The target is nitrogen regulatory protein P-II from Pirellulaceae.

Target sequence: MFTTKNARRVTIVMDAALKGFMLEKLSELGVRSYSFMNCHGQGHHAVTGDLYNGDDLLRLEIVTTTEIGAKILDWIHAAQFAQLSQYALFAYADHVEVDERDQSFRAAQ

Starting nanobody, numbered sequentially: QVQLVESGGGLVQAGGSLRLSCAASGFTRPPKIMYWYRQAPGKEREWVAAISRDGRLIEYADSVKGRFTISRDNAKNTVYLQMNSLKPEDTAVYYCYVTKRDEYWGQGTQVTVSA

All structures and binding effects here are predictions from modelled interfaces, not measurements.

Problem: What happens when the binder's CDR1 takes two arginines, I33R/Y35R?

Solution: The mutant is predicted to bind far more weakly, with no reliable pose, so the start remains the working design. Binder Ile33 originally packs against target Ala17, Leu18 and Tyr87, while binder Tyr35 rests on target Gly20 and Phe21 and hydrogen-bonds to the helix backbone there. This largely nonpolar patch probably suits long, charged side chains poorly.

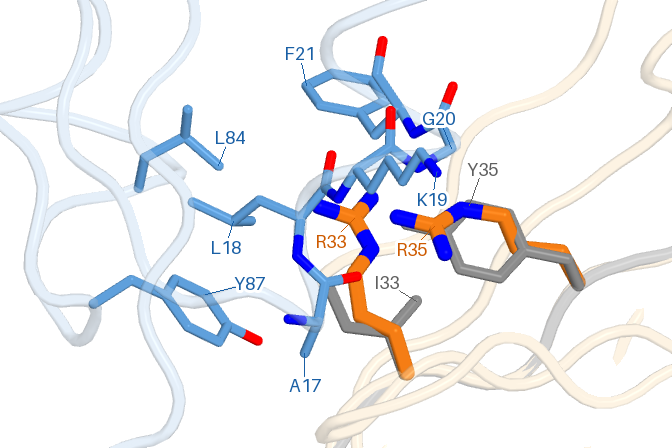
I33R/Y35R laid onto the earlier pose near target Ala17, Phe21 and Tyr87, with old side chains gray, new ones orange and target residues blue. Each close-up shows one of several predicted models, with close polar atoms joined by dashes; the discussion ignores those that don't recur across predictions.

Problem: How does P30I, also in CDR1, compare?

Solution: Predicted affinity is about the same, and the mutation is not kept. Neither proline nor isoleucine makes lasting contact with the target here.

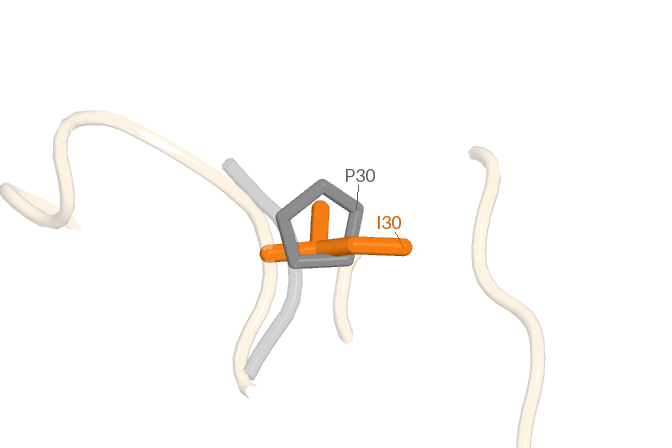
P30I, with no target residue close enough to draw.

Problem: What about L57E/Y97G, spanning CDR2 and CDR3?

Solution: This mutant underperforms badly in silico, yields no dependable pose and is dropped. Binder Leu57 lies against target Phe21, Gln83 and Leu84, a poor setting for a carboxylate, and binder Tyr97 grazes target Lys19. Glycine there might also loosen the nanobody's fold, so either mutation could be responsible.

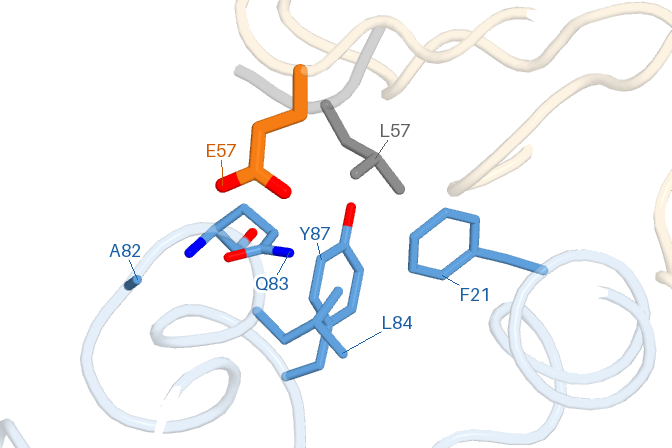
L57E laid onto the earlier pose, near target Phe21, Gln83 and Leu84.

Problem: Does removing a methyl group in CDR3, T99S, matter?

Solution: Predicted affinity is higher, and this becomes the working design. Binder Thr99 packs against target Ala17, whereas serine hydrogen-bonds to the backbone of target Ala16. Losing the branch may let the hydroxyl turn toward that backbone.

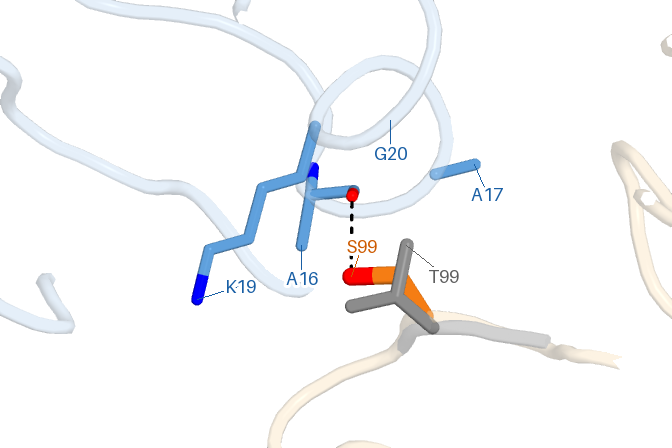
T99S beside target Ala16 and Ala17.

Problem: With Ser99 in place, how does L57F/E103D fare?

Solution: It is predicted to bind more tightly, and both mutations carry forward. In the preceding model, binder Leu57 touches target Gln83 and Leu84; phenylalanine also reaches target Phe21, as does the binder's framework Trp47. In CDR3, Asp103 keeps glutamate's salt bridge to target Lys19 but not its packing. Fuller aromatic packing is a plausible cause, though the two mutations are not tested apart.

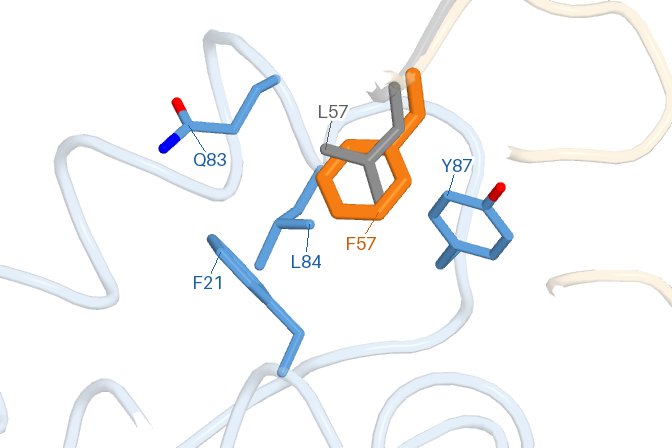
L57F among target Phe21, Gln83, Leu84 and Tyr87.

Problem: What does a longer acid in CDR2, D54E, do?

Solution: Predicted affinity is essentially unchanged, so aspartate stays. Binder Asp54 only brushes target Gln86, and glutamate finds no regular partner.

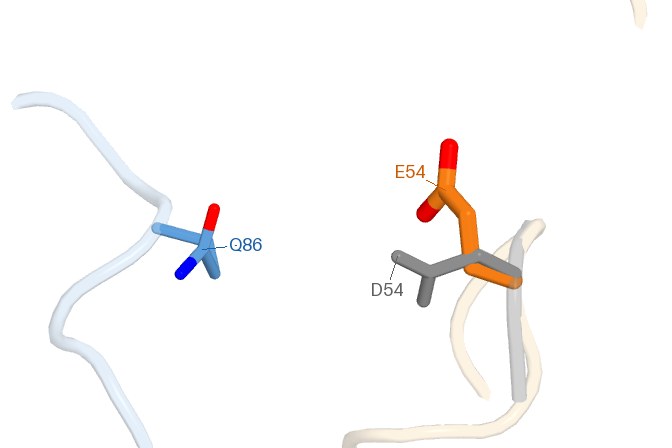
D54E near target Gln86.

Problem: And if the charge is removed, with D54S?

Solution: The mutant performs about equally in silico and is not adopted. Serine also lacks a stable target contact, suggesting that this position and its charge contribute little.

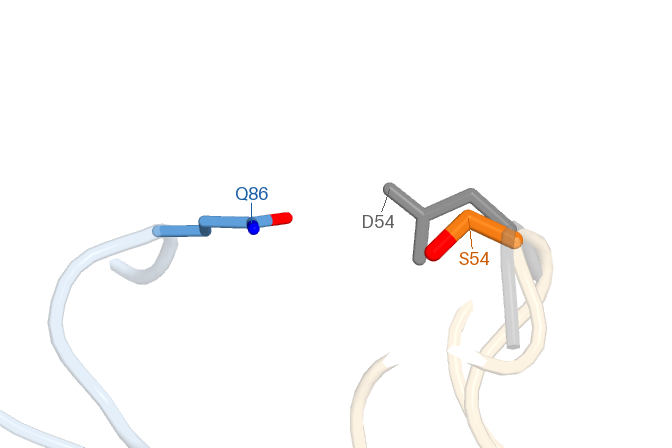
D54S near target Gln86.

Problem: What follows from adding a methyl group in CDR2, S52T?

Solution: Predicted affinity is lower, and serine is retained. Binder Ser52 scarcely reaches target Tyr87; threonine packs against it, but binder Trp47 loses target Phe21. The added bulk may nudge the binder out of its seat.

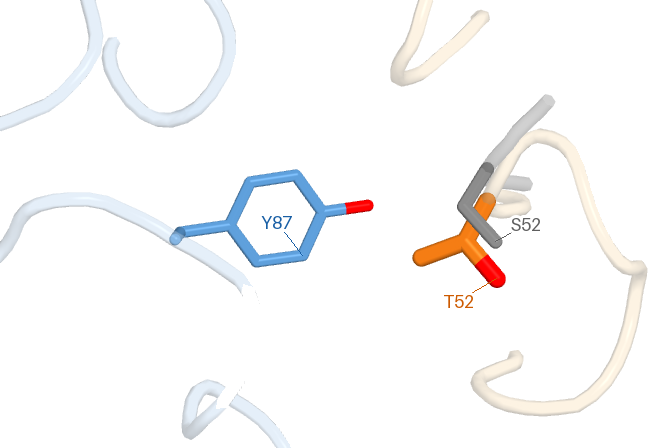
S52T beside target Tyr87.

Problem: How does I33V/S99T compare with the working design?

Solution: It underperforms in silico and is set aside. Binder Val33 keeps target Ala17 and Tyr87 but no longer reaches Leu18. Binder Thr99 trades the hydrogen bond to target Ala16 for packing on Ala17. That reverses an earlier gain, so valine's own share is uncertain.

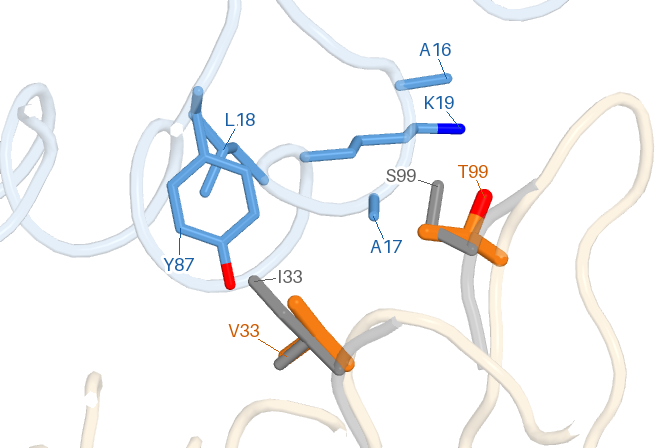
I33V/S99T near target Ala16, Ala17, Leu18 and Tyr87.

Problem: What is the effect of Y97F/S99K in CDR3?

Solution: The mutant is predicted to bind more weakly, and neither mutation is kept. Binder Phe97 loses tyrosine's faint contact with target Lys19 and Gly20. Binder Lys99 packs against target Ala16 and Lys19 but gives up serine's hydrogen bond. Placing one positive charge beside another may be part of the cost.

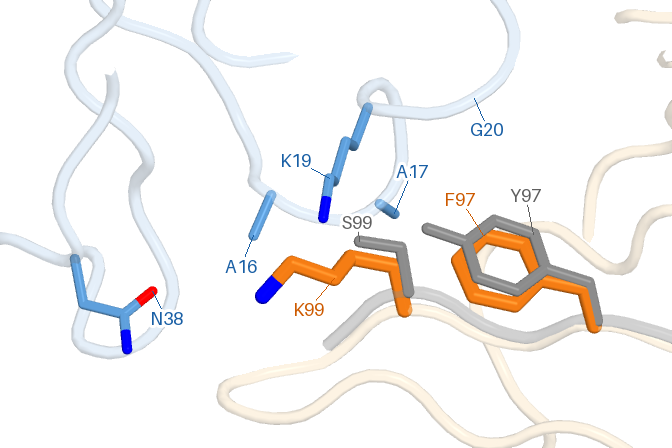
Y97F/S99K near target Ala16, Lys19 and Gly20.

Problem: What if two binder aromatics change together, in Y35H/F57M?

Solution: Predicted affinity is much lower, and the working design stands. Binder His35 still lies on target Gly20 and Phe21, but lacks tyrosine's hydrogen bonds to the backbone of Ala17, Gly20 and Phe21. Binder Met57 holds target Phe21 while releasing Gln83 and Leu84. Both losses probably matter, and a new hydrogen bond from binder Asp54 to target Gln86 does not make up for them.

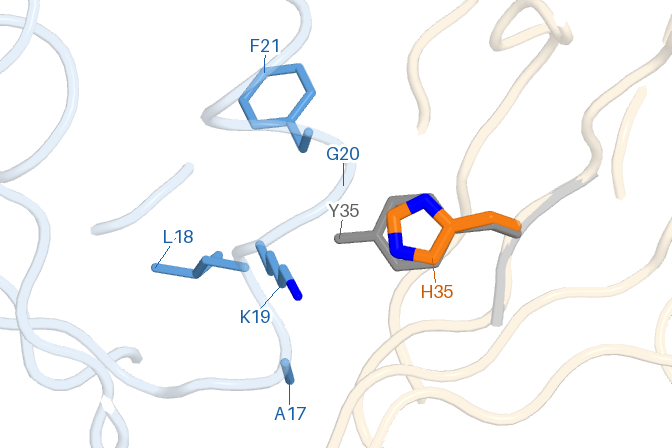
Y35H beside target Ala17, Gly20 and Phe21.

Problem: How does S52G/S99Y, shrinking one residue and enlarging another, turn out?

Solution: It outperforms the working design in silico and replaces it. Binder Gly52, like serine, only skims target Tyr87. Binder Tyr99 exchanges the backbone hydrogen bond to target Ala16 for packing against Ala16, Lys19 and Leu58, plus a hydrogen bond to Asn38. The ring appears to fill space between the target's helix and strands, although glycine may contribute too.

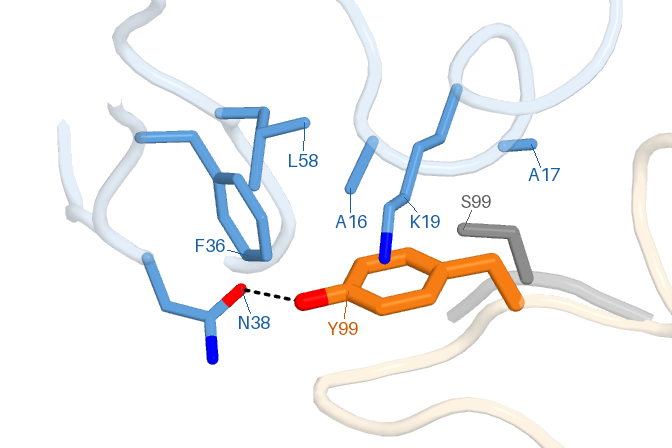
S99Y among target Ala16, Lys19, Asn38 and Leu58.

Problem: What happens with a ring at binder position 52, G52Y?

Solution: The mutant is predicted to bind much more weakly, so glycine stays. Tyrosine packs against target Tyr87, but binder Ile33 loses its own contact with that residue. As with threonine, extra bulk here seems to disturb packing elsewhere.

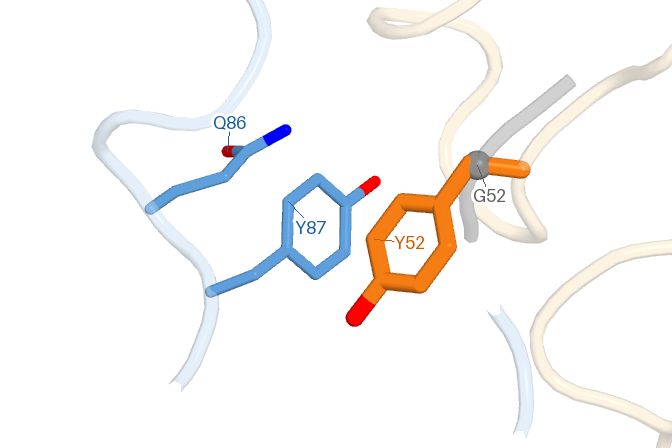
G52Y beside target Gln86 and Tyr87.

Problem: What comes of shortening two side chains with I33V/F57S?

Solution: Predicted affinity is lower, and the pair is discarded. Binder Val33 again misses target Leu18, and Ser57 abandons the patch that Phe57 now covers: target Phe21, Gln83, Leu84 and Tyr87. Binder Lys32 also leaves target Ala17. New hydrogen bonds from binder Tyr35 and Asp54, and packing by binder Ile58 on target Phe21, apparently cannot compensate.

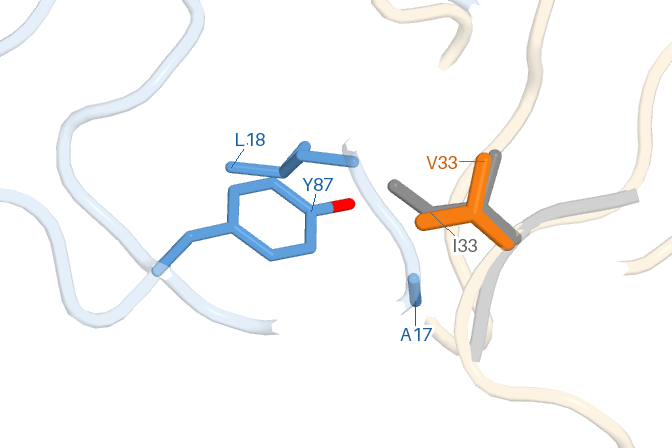
I33V near target Ala17, Leu18 and Tyr87.

Problem: Does removing a CDR1 charge, K32T, change anything?

Solution: Predicted affinity holds about level, and lysine remains. Binder Lys32 forms a salt bridge with target Asp15 and packs on Asp15 and Ala17; threonine packs on target Ala17 and Tyr87. The salt bridge may be worth little, or the new packing may offset its loss.

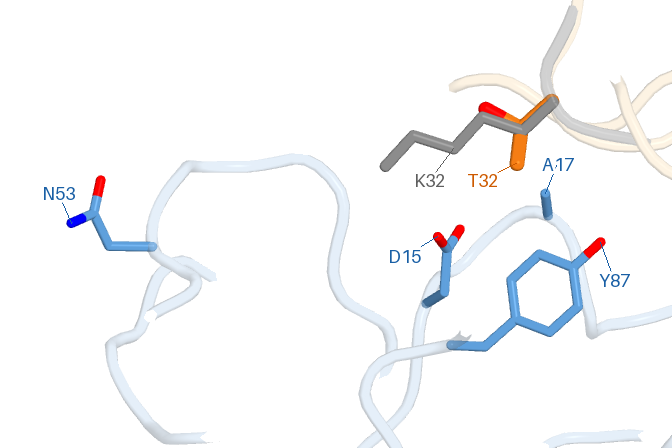
K32T near target Asp15, Ala17 and Tyr87.

Problem: How do two aromatics in place of CDR2 acids, D54Y/E59W, perform?

Solution: They underperform in silico and are not carried forward. Binder Tyr54 makes no persistent contact. Binder Trp59 extends glutamate's contact with target Phe21 to Glu24 and Lys25, but binder Trp47 loses Phe21. Since earlier mutations at position 54 are neutral, crowding by the new tryptophan is the likelier, though unproven, cause.

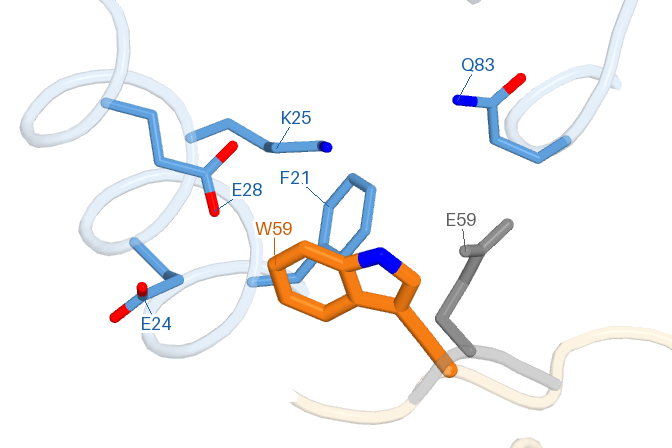
E59W beside target Phe21, Glu24 and Lys25.

Problem: What does Y99M/R101H do in CDR3?

Solution: The mutant is predicted to bind about as tightly, leaving the working design unchanged. Binder Met99 keeps the packing on target Ala16, Lys19 and Leu58 and adds Ala17, but loses the hydrogen bond to Asn38. Binder Arg101 packs on target Asn38 and makes a backbone hydrogen bond with it, whereas histidine packs on target Asp55 and Asp56 and hydrogen-bonds to Asp56. These exchanges may roughly cancel.

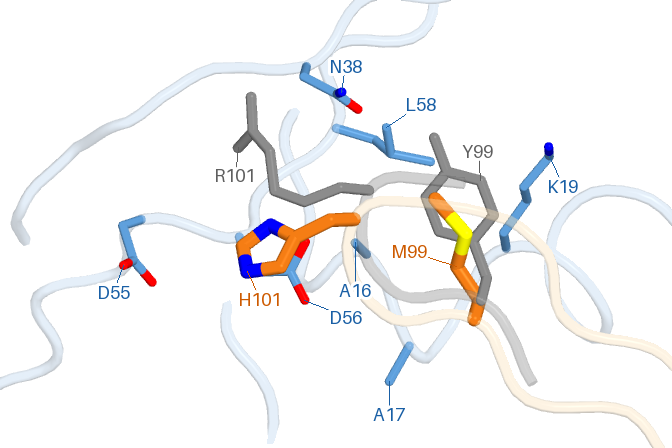
Y99M/R101H near target Ala16, Asn38, Asp56 and Leu58.

Problem: How does I33V/F57Y compare?

Solution: It is predicted to bind more weakly and is not kept. Binder Tyr57 preserves phenylalanine's packing partners, while Val33 once more loses target Leu18. Hydrogen bonds appear from binder Tyr35 to the target Leu18 backbone and from binder Glu59 to target Gln83. Valine is a suspect, since every mutant carrying it underperforms, but it is never tested alone.

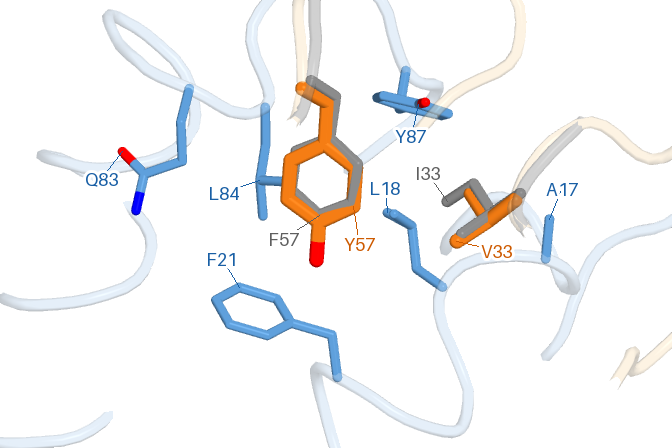
I33V/F57Y near target Leu18, Phe21, Leu84 and Tyr87.

The best design overall is the working design, which differs from the start by S52G/L57F/T99Y/E103D and is predicted to bind far more tightly, with a confidently modelled interface.

Final sequence: QVQLVESGGGLVQAGGSLRLSCAASGFTRPPKIMYWYRQAPGKEREWVAAIGRDGRFIEYADSVKGRFTISRDNAKNTVYLQMNSLKPEDTAVYYCYVYKRDDYWGQGTQVTVSA

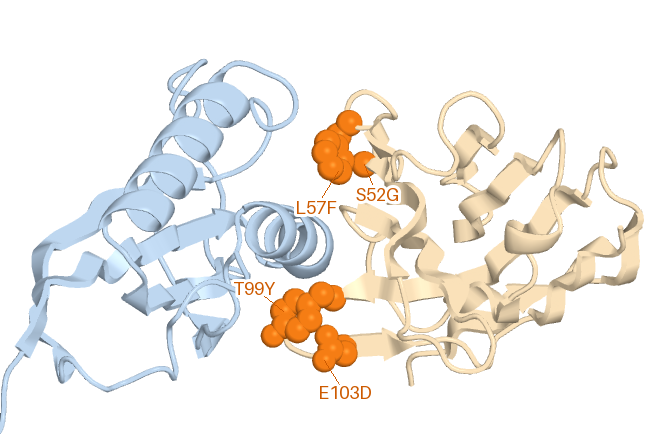
The final complex, with the target pale blue, the binder pale orange and side chains that differ from the start as orange spheres.

The predictions favor a binder that covers the target's helix from Ala16 to Phe21 and the nearby Leu84 and Tyr87 with hydrophobic and aromatic side chains. Binder position 33 appears to need isoleucine's reach to target Leu18, position 35 a tyrosine that both packs and hydrogen-bonds to the backbone, and position 57 a ring such as phenylalanine, with binder Trp47 also resting on target Phe21.

At binder position 99, the models favor an uncharged side chain reaching target Ala16, Lys19 and Leu58: tyrosine, or methionine when paired with His101. Both acids tried at position 103 pair with target Lys19. Position 52 is best kept small, while positions 30, 32 and 54 tolerate the single mutations tried.

The predictions argue against charges at binder positions 33, 35 and 57, lysine at 99, and bulk at 52 or probably 59, where new contacts come with the loss of existing packing on target Phe21 or Tyr87.